Side-chain changes in a nanobody against Death on curing protein

The site on Death on curing protein from Rhizobiaceae poses a problem of mixed chemistry. Its helices present aromatic and aliphatic side chains among charged and polar ones, so a binder has to cover greasy surface without stranding groups that would otherwise bond to water. The binder here is a 123-residue nanobody (VHH). All structures, and every rise or fall in binding, come from computation and have not been checked by experiment.

Target sequence: MPAEAIIKFNRQQVALTEENYALLFPEKLDGAIMRPQNSFYYDGNSDVVSLSVNLMLSVASAHAFEQGNKRTGFVSGYAFLLSNGYDIRADLLDSAYLGQAFTDLIKRVRTASEFEAILKANVFAV

Starting nanobody: QVQLVESGGGVVQPGRSLRLSCAASGFTGDFLGAGWYRQAPGKQRELVASIFYDGPTINYADSVKGRFTISRDNSKNTMYLQMNSLKPEDTAVYYCARREFFPGSDLGVSAYWGQGTQVTVSS

Predicted complex (target, then binder):
Amino acid sequence: MPAEAIIKFNRQQVALTEENYALLFPEKLDGAIMRPQNSFYYDGNSDVVSLSVNLMLSVASAHAFEQGNKRTGFVSGYAFLLSNGYDIRADLLDSAYLGQAFTDLIKRVRTASEFEAILKANVFAV
Amino acid sequence: QVQLVESGGGVVQPGRSLRLSCAASGFTGDFLGAGWYRQAPGKQRELVASIFYDGPTINYADSVKGRFTISRDNSKNTMYLQMNSLKPEDTAVYYCARREFFPGSDLGVSAYWGQGTQVTVSS
Repeated sequence: MPAEAIIKFNRQQVALTEENYALLFPEKLDGAIMRPQNSFYYDGNSDVVSLSVNLMLSVASAHAFEQGNKRTGFVSGYAFLLSNGYDIRADLLDSAYLGQAFTDLIKRVRTASEFEAILKANVFAV
Repeated sequence: QVQLVESGGGVVQPGRSLRLSCAASGFTGDFLGAGWYRQAPGKQRELVASIFYDGPTINYADSVKGRFTISRDNSKNTMYLQMNSLKPEDTAVYYCARREFFPGSDLGVSAYWGQGTQVTVSS
């Protein structure tokens, strides 16, 4: 996932809510992108859903942007999933349940494996 | 007010072609992804074809590869599905969908659906 795409996603998210756009810490964004890349290249992780969740959590937790880090994190991982030939069922994507589950992941109330299980049960190949 | 409207469905004989259109209105941003889905009687809705945010990435279900072509006309904010060599198993209600940035969601995205257009392939 190129940094330019993630920056564009943040710009879109904050524009829709009239929040300020700022990339405060470009190096934290670069680090967040590298974590799933390192998992793929060095750990042999080719699980698209696992890599997607890794990206979501890395970007959301890095706090590289002034506003919209959580939404940017989810959208970045979702775009990665779409680009790799998977989509999430619309009824789950629009549900309060998935939104709460992702919030719980960021707050460390829910593990990455638990969040991956939710997605794996609700993604489909294209 | 956002809206997706499908058109171009109908009843056709096997081997014929149809072109579906999906006109989008009320959307103010770029989309994250867009596509066509179909639902046959008694079956779950399945993806047929999709276009992703990066522009060149297009995916097709295996059952339609080589026969169907998805395209878009951004000047008309319209997405198309050209369906060639139609078979009886292509009979379904066809829906267009978009994945949009959505500020009212903790996830920042939402799915929007059209009302559906019936395609029936029979002799």

Residues are numbered sequentially along each chain, not by an antibody scheme. At the start, the nanobody's CDR3 loop lays Phe101, Leu107 and Val109 against the target's helices, while Leu32 in CDR1 and Phe52 and Tyr53 in CDR2 cover adjoining surface. Each variant is made from, and compared with, the best design so far, called the working design.

With S105A+D106T, predicted binding goes down. In CDR3, Asp106 forms a salt bridge with target Lys70, whereas the neutral threonine rests against target Gly99. Binder position 105 only grazes target Arg71 as either serine or alanine. The lost charge pair is a plausible cause, though the two changes are not separated.

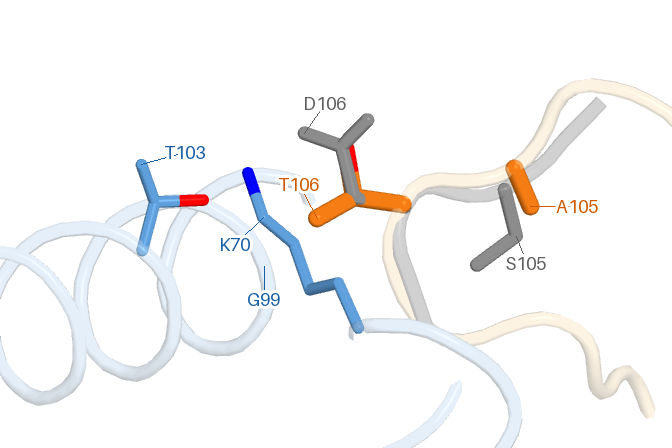
S105A+D106T near target Lys70, Gly99 and Thr103, with old side chains in gray, new ones in orange and target residues in blue. Each close-up shows one of several predicted models, with close polar atoms joined by dashes; a bond that most other predictions lack is treated as absent in the text.

The interface of Y53Q+A111Y is expected to be worse than that of the working design. Binder Tyr53 normally lies against target Phe9 and Ala79, and Ala111 in CDR3 sits on target Ala90 with its backbone hydrogen-bonded to Asp94. Neither replacement can be placed reliably, so lost aromatic packing and crowding by the new tyrosine remain conjectures.

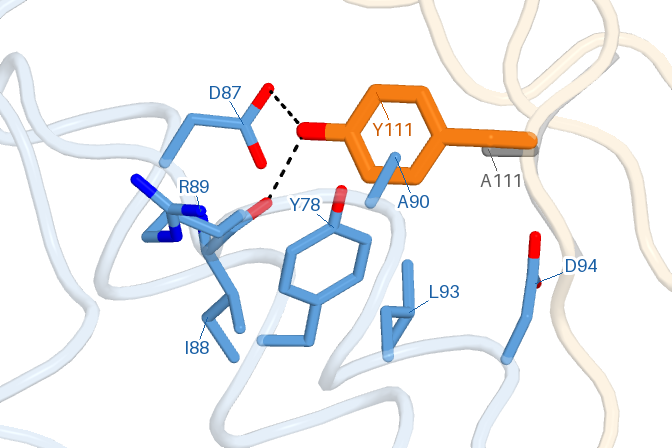
A111Y among target residues including Tyr78, Asp87, Ala90 and Asp94.

Once S50F+F52N is made, the modelled interaction is strengthened, and this variant becomes the working design. The pair moves an aromatic ring within CDR2. Ser50 has no stable partner, while Phe50 just reaches target Leu82. Phe52 lies against that leucine, while Asn52 only skims it and target Ser83. Binder Leu32 also loses its contact with the leucine, so the contacts do not explain the gain.

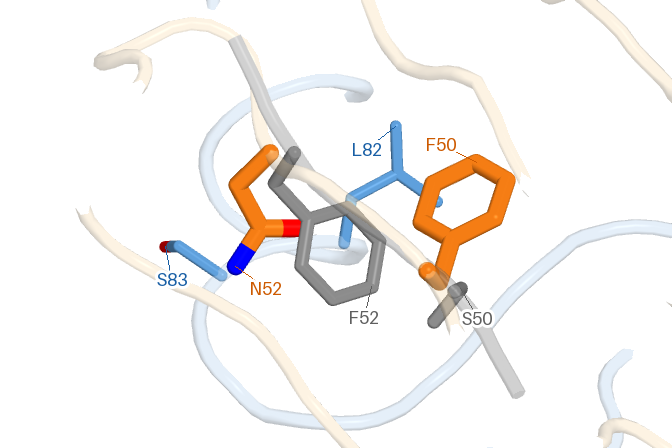
S50F+F52N beside target Leu82 and Ser83.

The next change is S110Y, and it diminishes predicted binding. Ser110 in CDR3 hydrogen-bonds to target Asp94, whereas tyrosine merely leans on it. A bulky ring is probably a poorer neighbour for the carboxylate than a small hydroxyl, and closer contact between binder Asn52 and target Ser83 does not make up the difference.

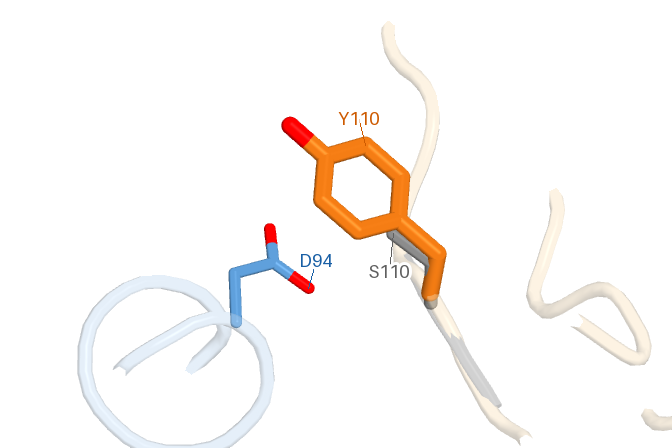
S110Y next to target Asp94.

Variant S105T+S110I is modelled as a weaker binder. Thr105, like the serine it replaces, hardly meets target Arg71. Ile110 contacts target Asp94 but has no side-chain group to bond with it. Binder Ala111 slips off target Ala90, although binder Tyr53 gains target Met1 and Ala5. The result resembles that of S110Y, which suggests a cost at position 110 without isolating it.

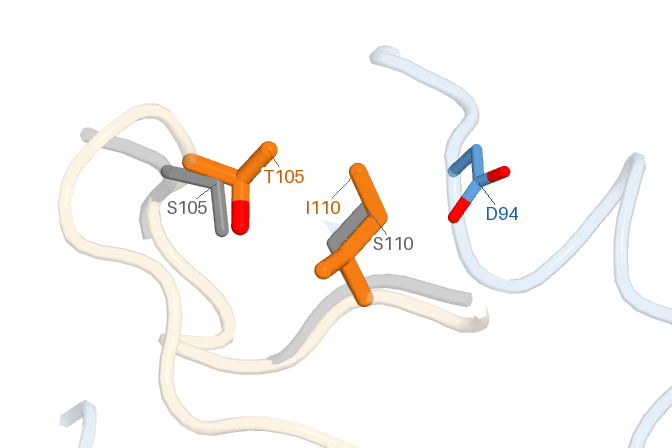
S105T+S110I, with target Asp94 drawn.

G33E is predicted to destabilize the complex severely. Gly33 in CDR1 makes no lasting target contact, and the glutamate has no dependable modelled position. The loop may need glycine's small size or backbone freedom next to Leu32, but the contacts cannot settle this.

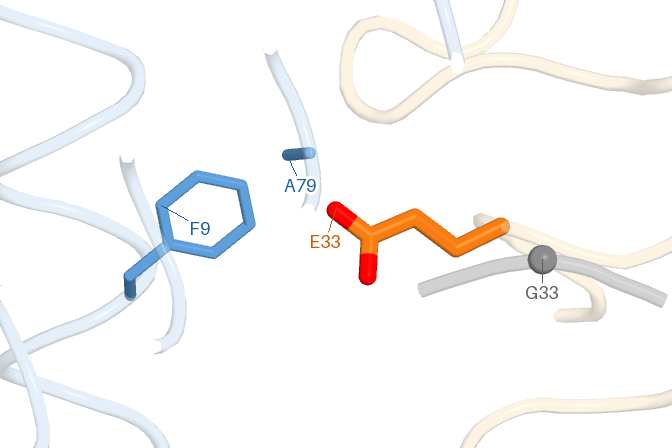
G33E near target Phe9 and Ala79.

For R99H+S110I, computed binding falls. Arg99 in CDR3 packs against and hydrogen-bonds to target Tyr78, and forms a salt bridge with target Asp87. Histidine keeps the tyrosine contacts and adds target Leu82, but offers the aspartate only a hydrogen bond. Ile110 again forfeits the bond to target Asp94. Elsewhere binder Leu32 and Tyr37 gain packing, while binder Asp106 and Ala111 lose target Lys70 and Ala90, respectively. Weaker charge pairing may contribute, but neither change can be blamed alone.

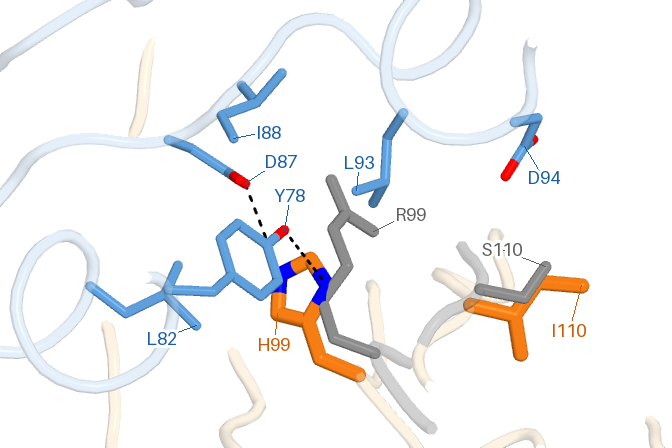
R99H+S110I with target Tyr78, Leu82, Asp87 and Asp94.

The predicted interface of Y53W+F102S is likely better than that of the working design, and both changes are carried forward. In CDR2, tryptophan keeps the tyrosine's contacts with target Phe9 and Ala79 and extends to Met1, Ala5 and Leu82. It also makes hydrogen bonds to target Ser83 and the backbone of Ala79, and binder Asp54 bonds to that serine too. Position 102 in CDR3 stays peripheral, brushing target Gln13 before and Leu16 after. The broad indole with its NH donor seems the likelier contributor, though it is not tested alone. The gain comes despite losses in CDR3, including the bond from Ser110 to target Asp94 and the packing of Asp106 against target Lys70.

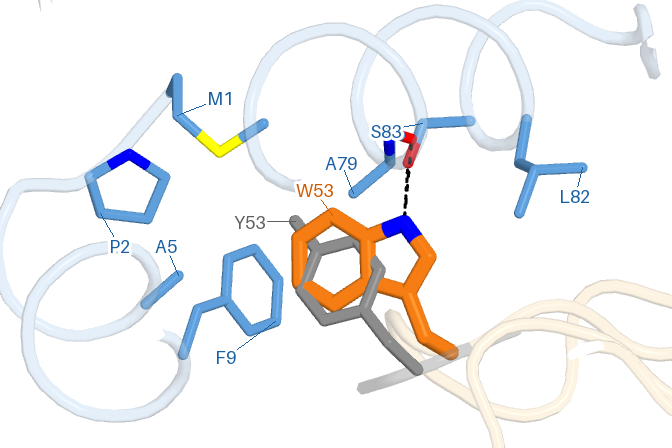
Y53W among target residues including Met1, Ala5, Phe9, Ala79 and Ser83.

After T28W+L107I, the modelled interaction is about as strong as before, and the pair is not kept. Trp28 in CDR1 rests on target Leu16, which threonine scarcely reaches. Ile107 retains the leucine's contacts with target Phe74, Leu98 and Phe102, and exchanges Gly99 for Leu93. This hydrophobic pocket appears to accept another aliphatic side chain of the same size.

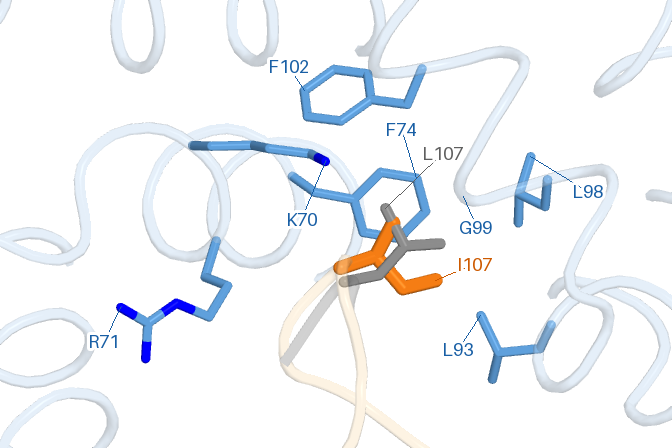
L107I with target Phe74, Leu93, Leu98, Gly99 and Phe102.

The change examined next is P56S, which enhances predicted binding and joins the working design. Pro56 in CDR2 has no steady partner, and serine itself only brushes target Ser83. Around it, however, binder Asn52 and Thr57 gain hydrogen bonds to Ser83 as binder Asp54 loses its own, and binder Arg99 bonds to the backbone of target Ile88. Binder Trp53 and Trp113 give up some packing. Removing proline's backbone constraint may let the loop settle into a better bonding arrangement.

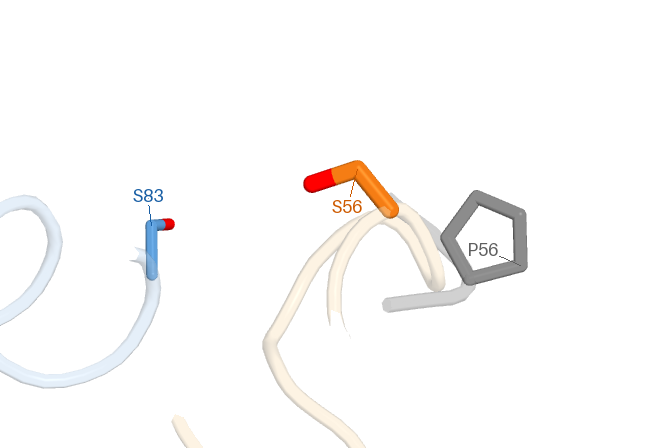
P56S near target Ser83, with the old binder laid onto the new pose.

Variant T57L is modelled as roughly equivalent to the working design, which keeps its threonine. Thr57 in CDR2 sits against target Ser83 and bonds to its backbone. Leucine instead makes glancing contacts with target Leu82 through Gly85 and with Val126. That particular hydrogen bond therefore seems dispensable, or is offset by the diffuse new contact.

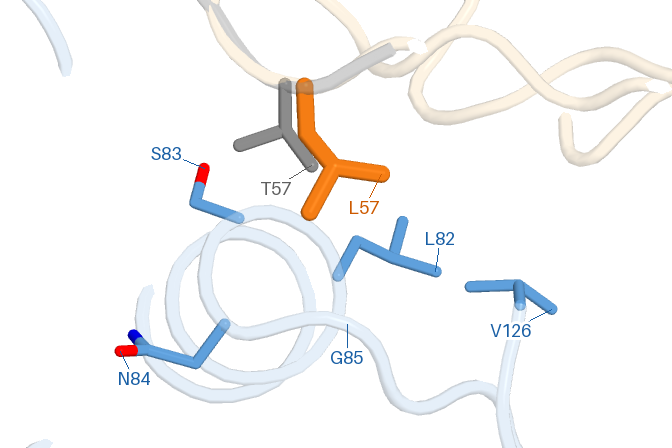
T57L beside target Leu82, Ser83, Asn84, Gly85 and Val126.

The computed outcome of F50Y+L107F is a much less stable complex. Tyr50 covers target Leu82 and Val126, as Phe50 now does. Phe107 keeps the leucine's pocket partners and gains a backbone hydrogen bond to target Gln13. However, binder Gly108 loses its own bond to that glutamine, and binder Val109 comes away from target Phe74 and Leu93. The larger ring may displace this stretch of CDR3, although a cost from the new hydroxyl at position 50 cannot be excluded.

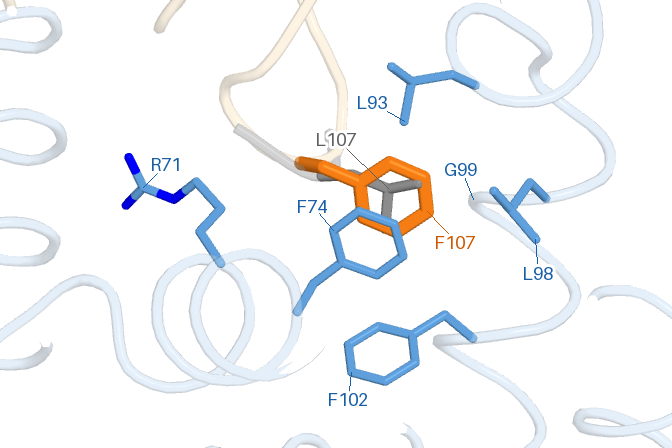
L107F among target Phe74, Leu93, Leu98, Gly99 and Phe102.

With G108D+A111S, predicted binding drops sharply. Gly108 bonds to target Gln13 through its backbone. Aspartate also bonds to that glutamine, and adds contact with target Leu16 and a salt bridge to Arg71. Ser111 keeps the backbone bond to target Asp94 and adds another bond to it, but lacks alanine's packing against target Ala90. Meanwhile binder Val109 loses target Phe74 and Val75. The new polar contacts plausibly come at the expense of the loop's hydrophobic seating, with each change's share unknown.

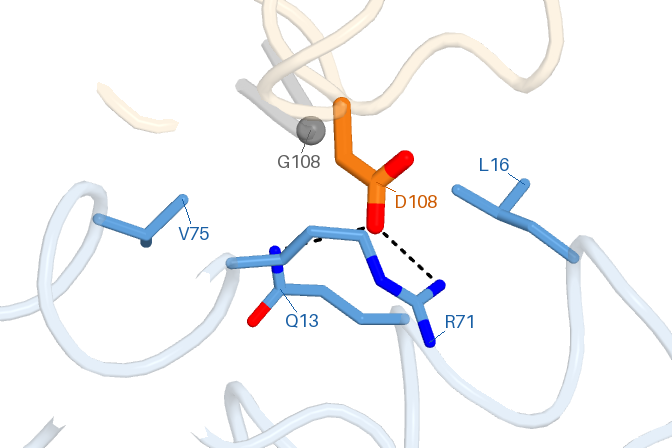
G108D with target Gln13, Leu16, Arg71 and Val75.

For L107D, the interface is expected to be far worse than that of the working design. Binder Leu107 nestles among target Phe74, Leu98, Gly99 and Phe102, and aspartate retains only Phe74. It probably both underfills the pocket and pays to move a charge out of water into nonpolar surroundings.

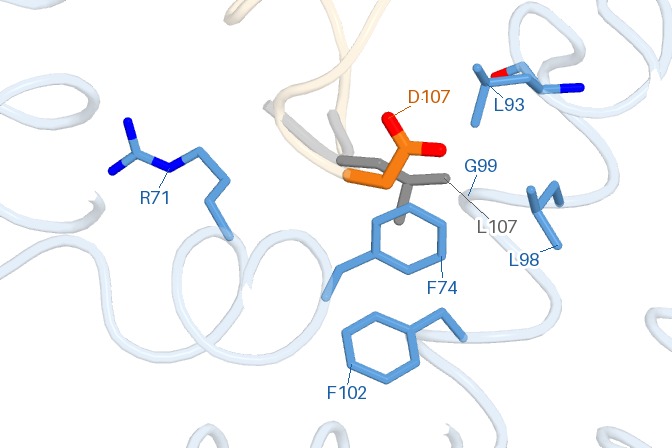
L107D with target residues including Phe74, Leu98, Gly99 and Phe102.

Once D106A is made, the predicted interaction is essentially preserved, and the working design stays as it is. By this stage binder Asp106 only skirts target Lys70 and Arg71, and alanine does the same. Unlike in the starting design, there is no salt bridge to lose, which may explain the contrast with S105A+D106T.

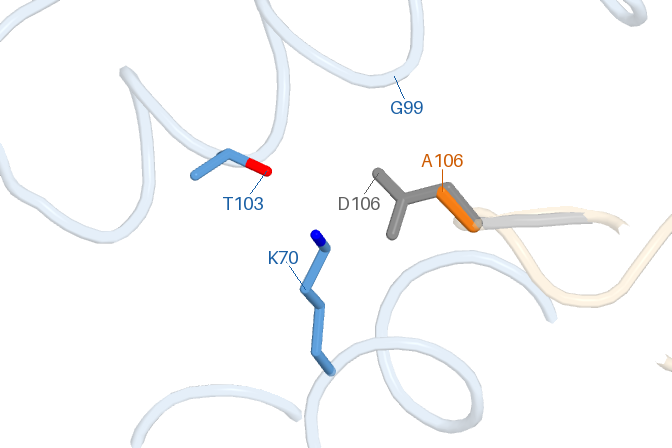
D106A near target Lys70, Gly99 and Thr103.

Here the pair is L32I+S110I, and it greatly diminishes predicted binding. Leu32 in CDR1 lies against target Phe9, Val75 and Tyr78, while isoleucine trades Phe9 for Ala79. Binder position 110 has only marginal contact with target Asp94 before and after. Binder Arg99 also loses its bond to target Ile88 and its contact with Ala90. Branching close to the backbone may fit poorly at either position, and the variant does not distinguish them.

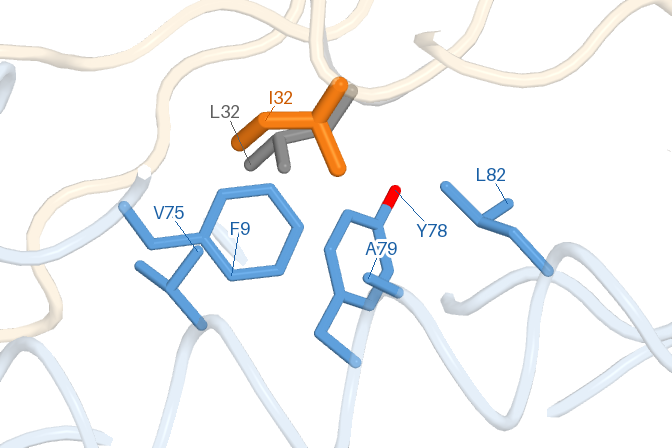
L32I among target Phe9, Val75, Tyr78, Ala79 and Leu82.

The best design overall carries S50F+F52N+Y53W+P56S+F102S. It is predicted to bind far better than the start, and its interface is modelled with confidence.

Final nanobody: QVQLVESGGGVVQPGRSLRLSCAASGFTGDFLGAGWYRQAPGKQRELVAFINWDGSTINYADSVKGRFTISRDNSKNTMYLQMNSLKPEDTAVYYCARREFSPGSDLGVSAYWGQGTQVTVSS

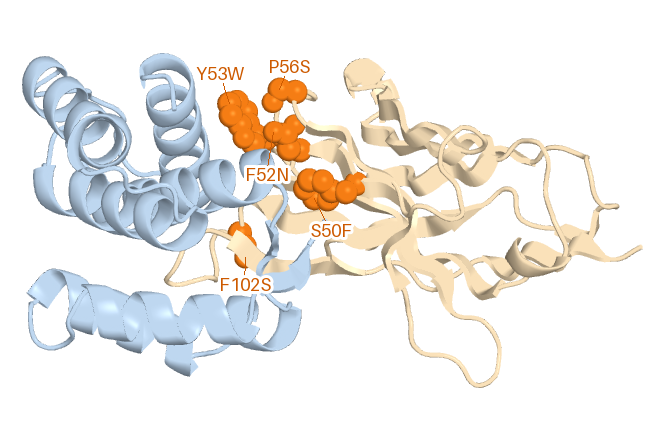
The whole final complex, with the target in pale blue, the binder in pale orange and side chains that differ from the start as orange spheres.

The predictions favor a binder with a closely fitted hydrophobic core. Binder position 107 suits leucine, or apparently isoleucine, against target Phe74, Leu98 and Phe102. Binder Leu32, Phe101 and Val109 cover the surface around target Phe9, Val75 and Tyr78. In CDR2, the favored combination is aromatic Phe50 and Trp53 with small polar Asn52 and Ser56 near target Ser83. Around this core, binder Arg99 and Asp30 pair with target Asp87 and Lys8, respectively, while binder positions 57 and 106 each tolerate a nonpolar replacement in the final setting.

The predictions also favor keeping the binder small at Gly33, Gly108, Ser110 and Ala111, although the evidence at 108 and 111 comes only from paired changes. They argue against an acid at 33 or 107, bulk at 110, probably an aromatic ring at 107, and new polar contacts that come at the cost of Val109's hydrophobic packing.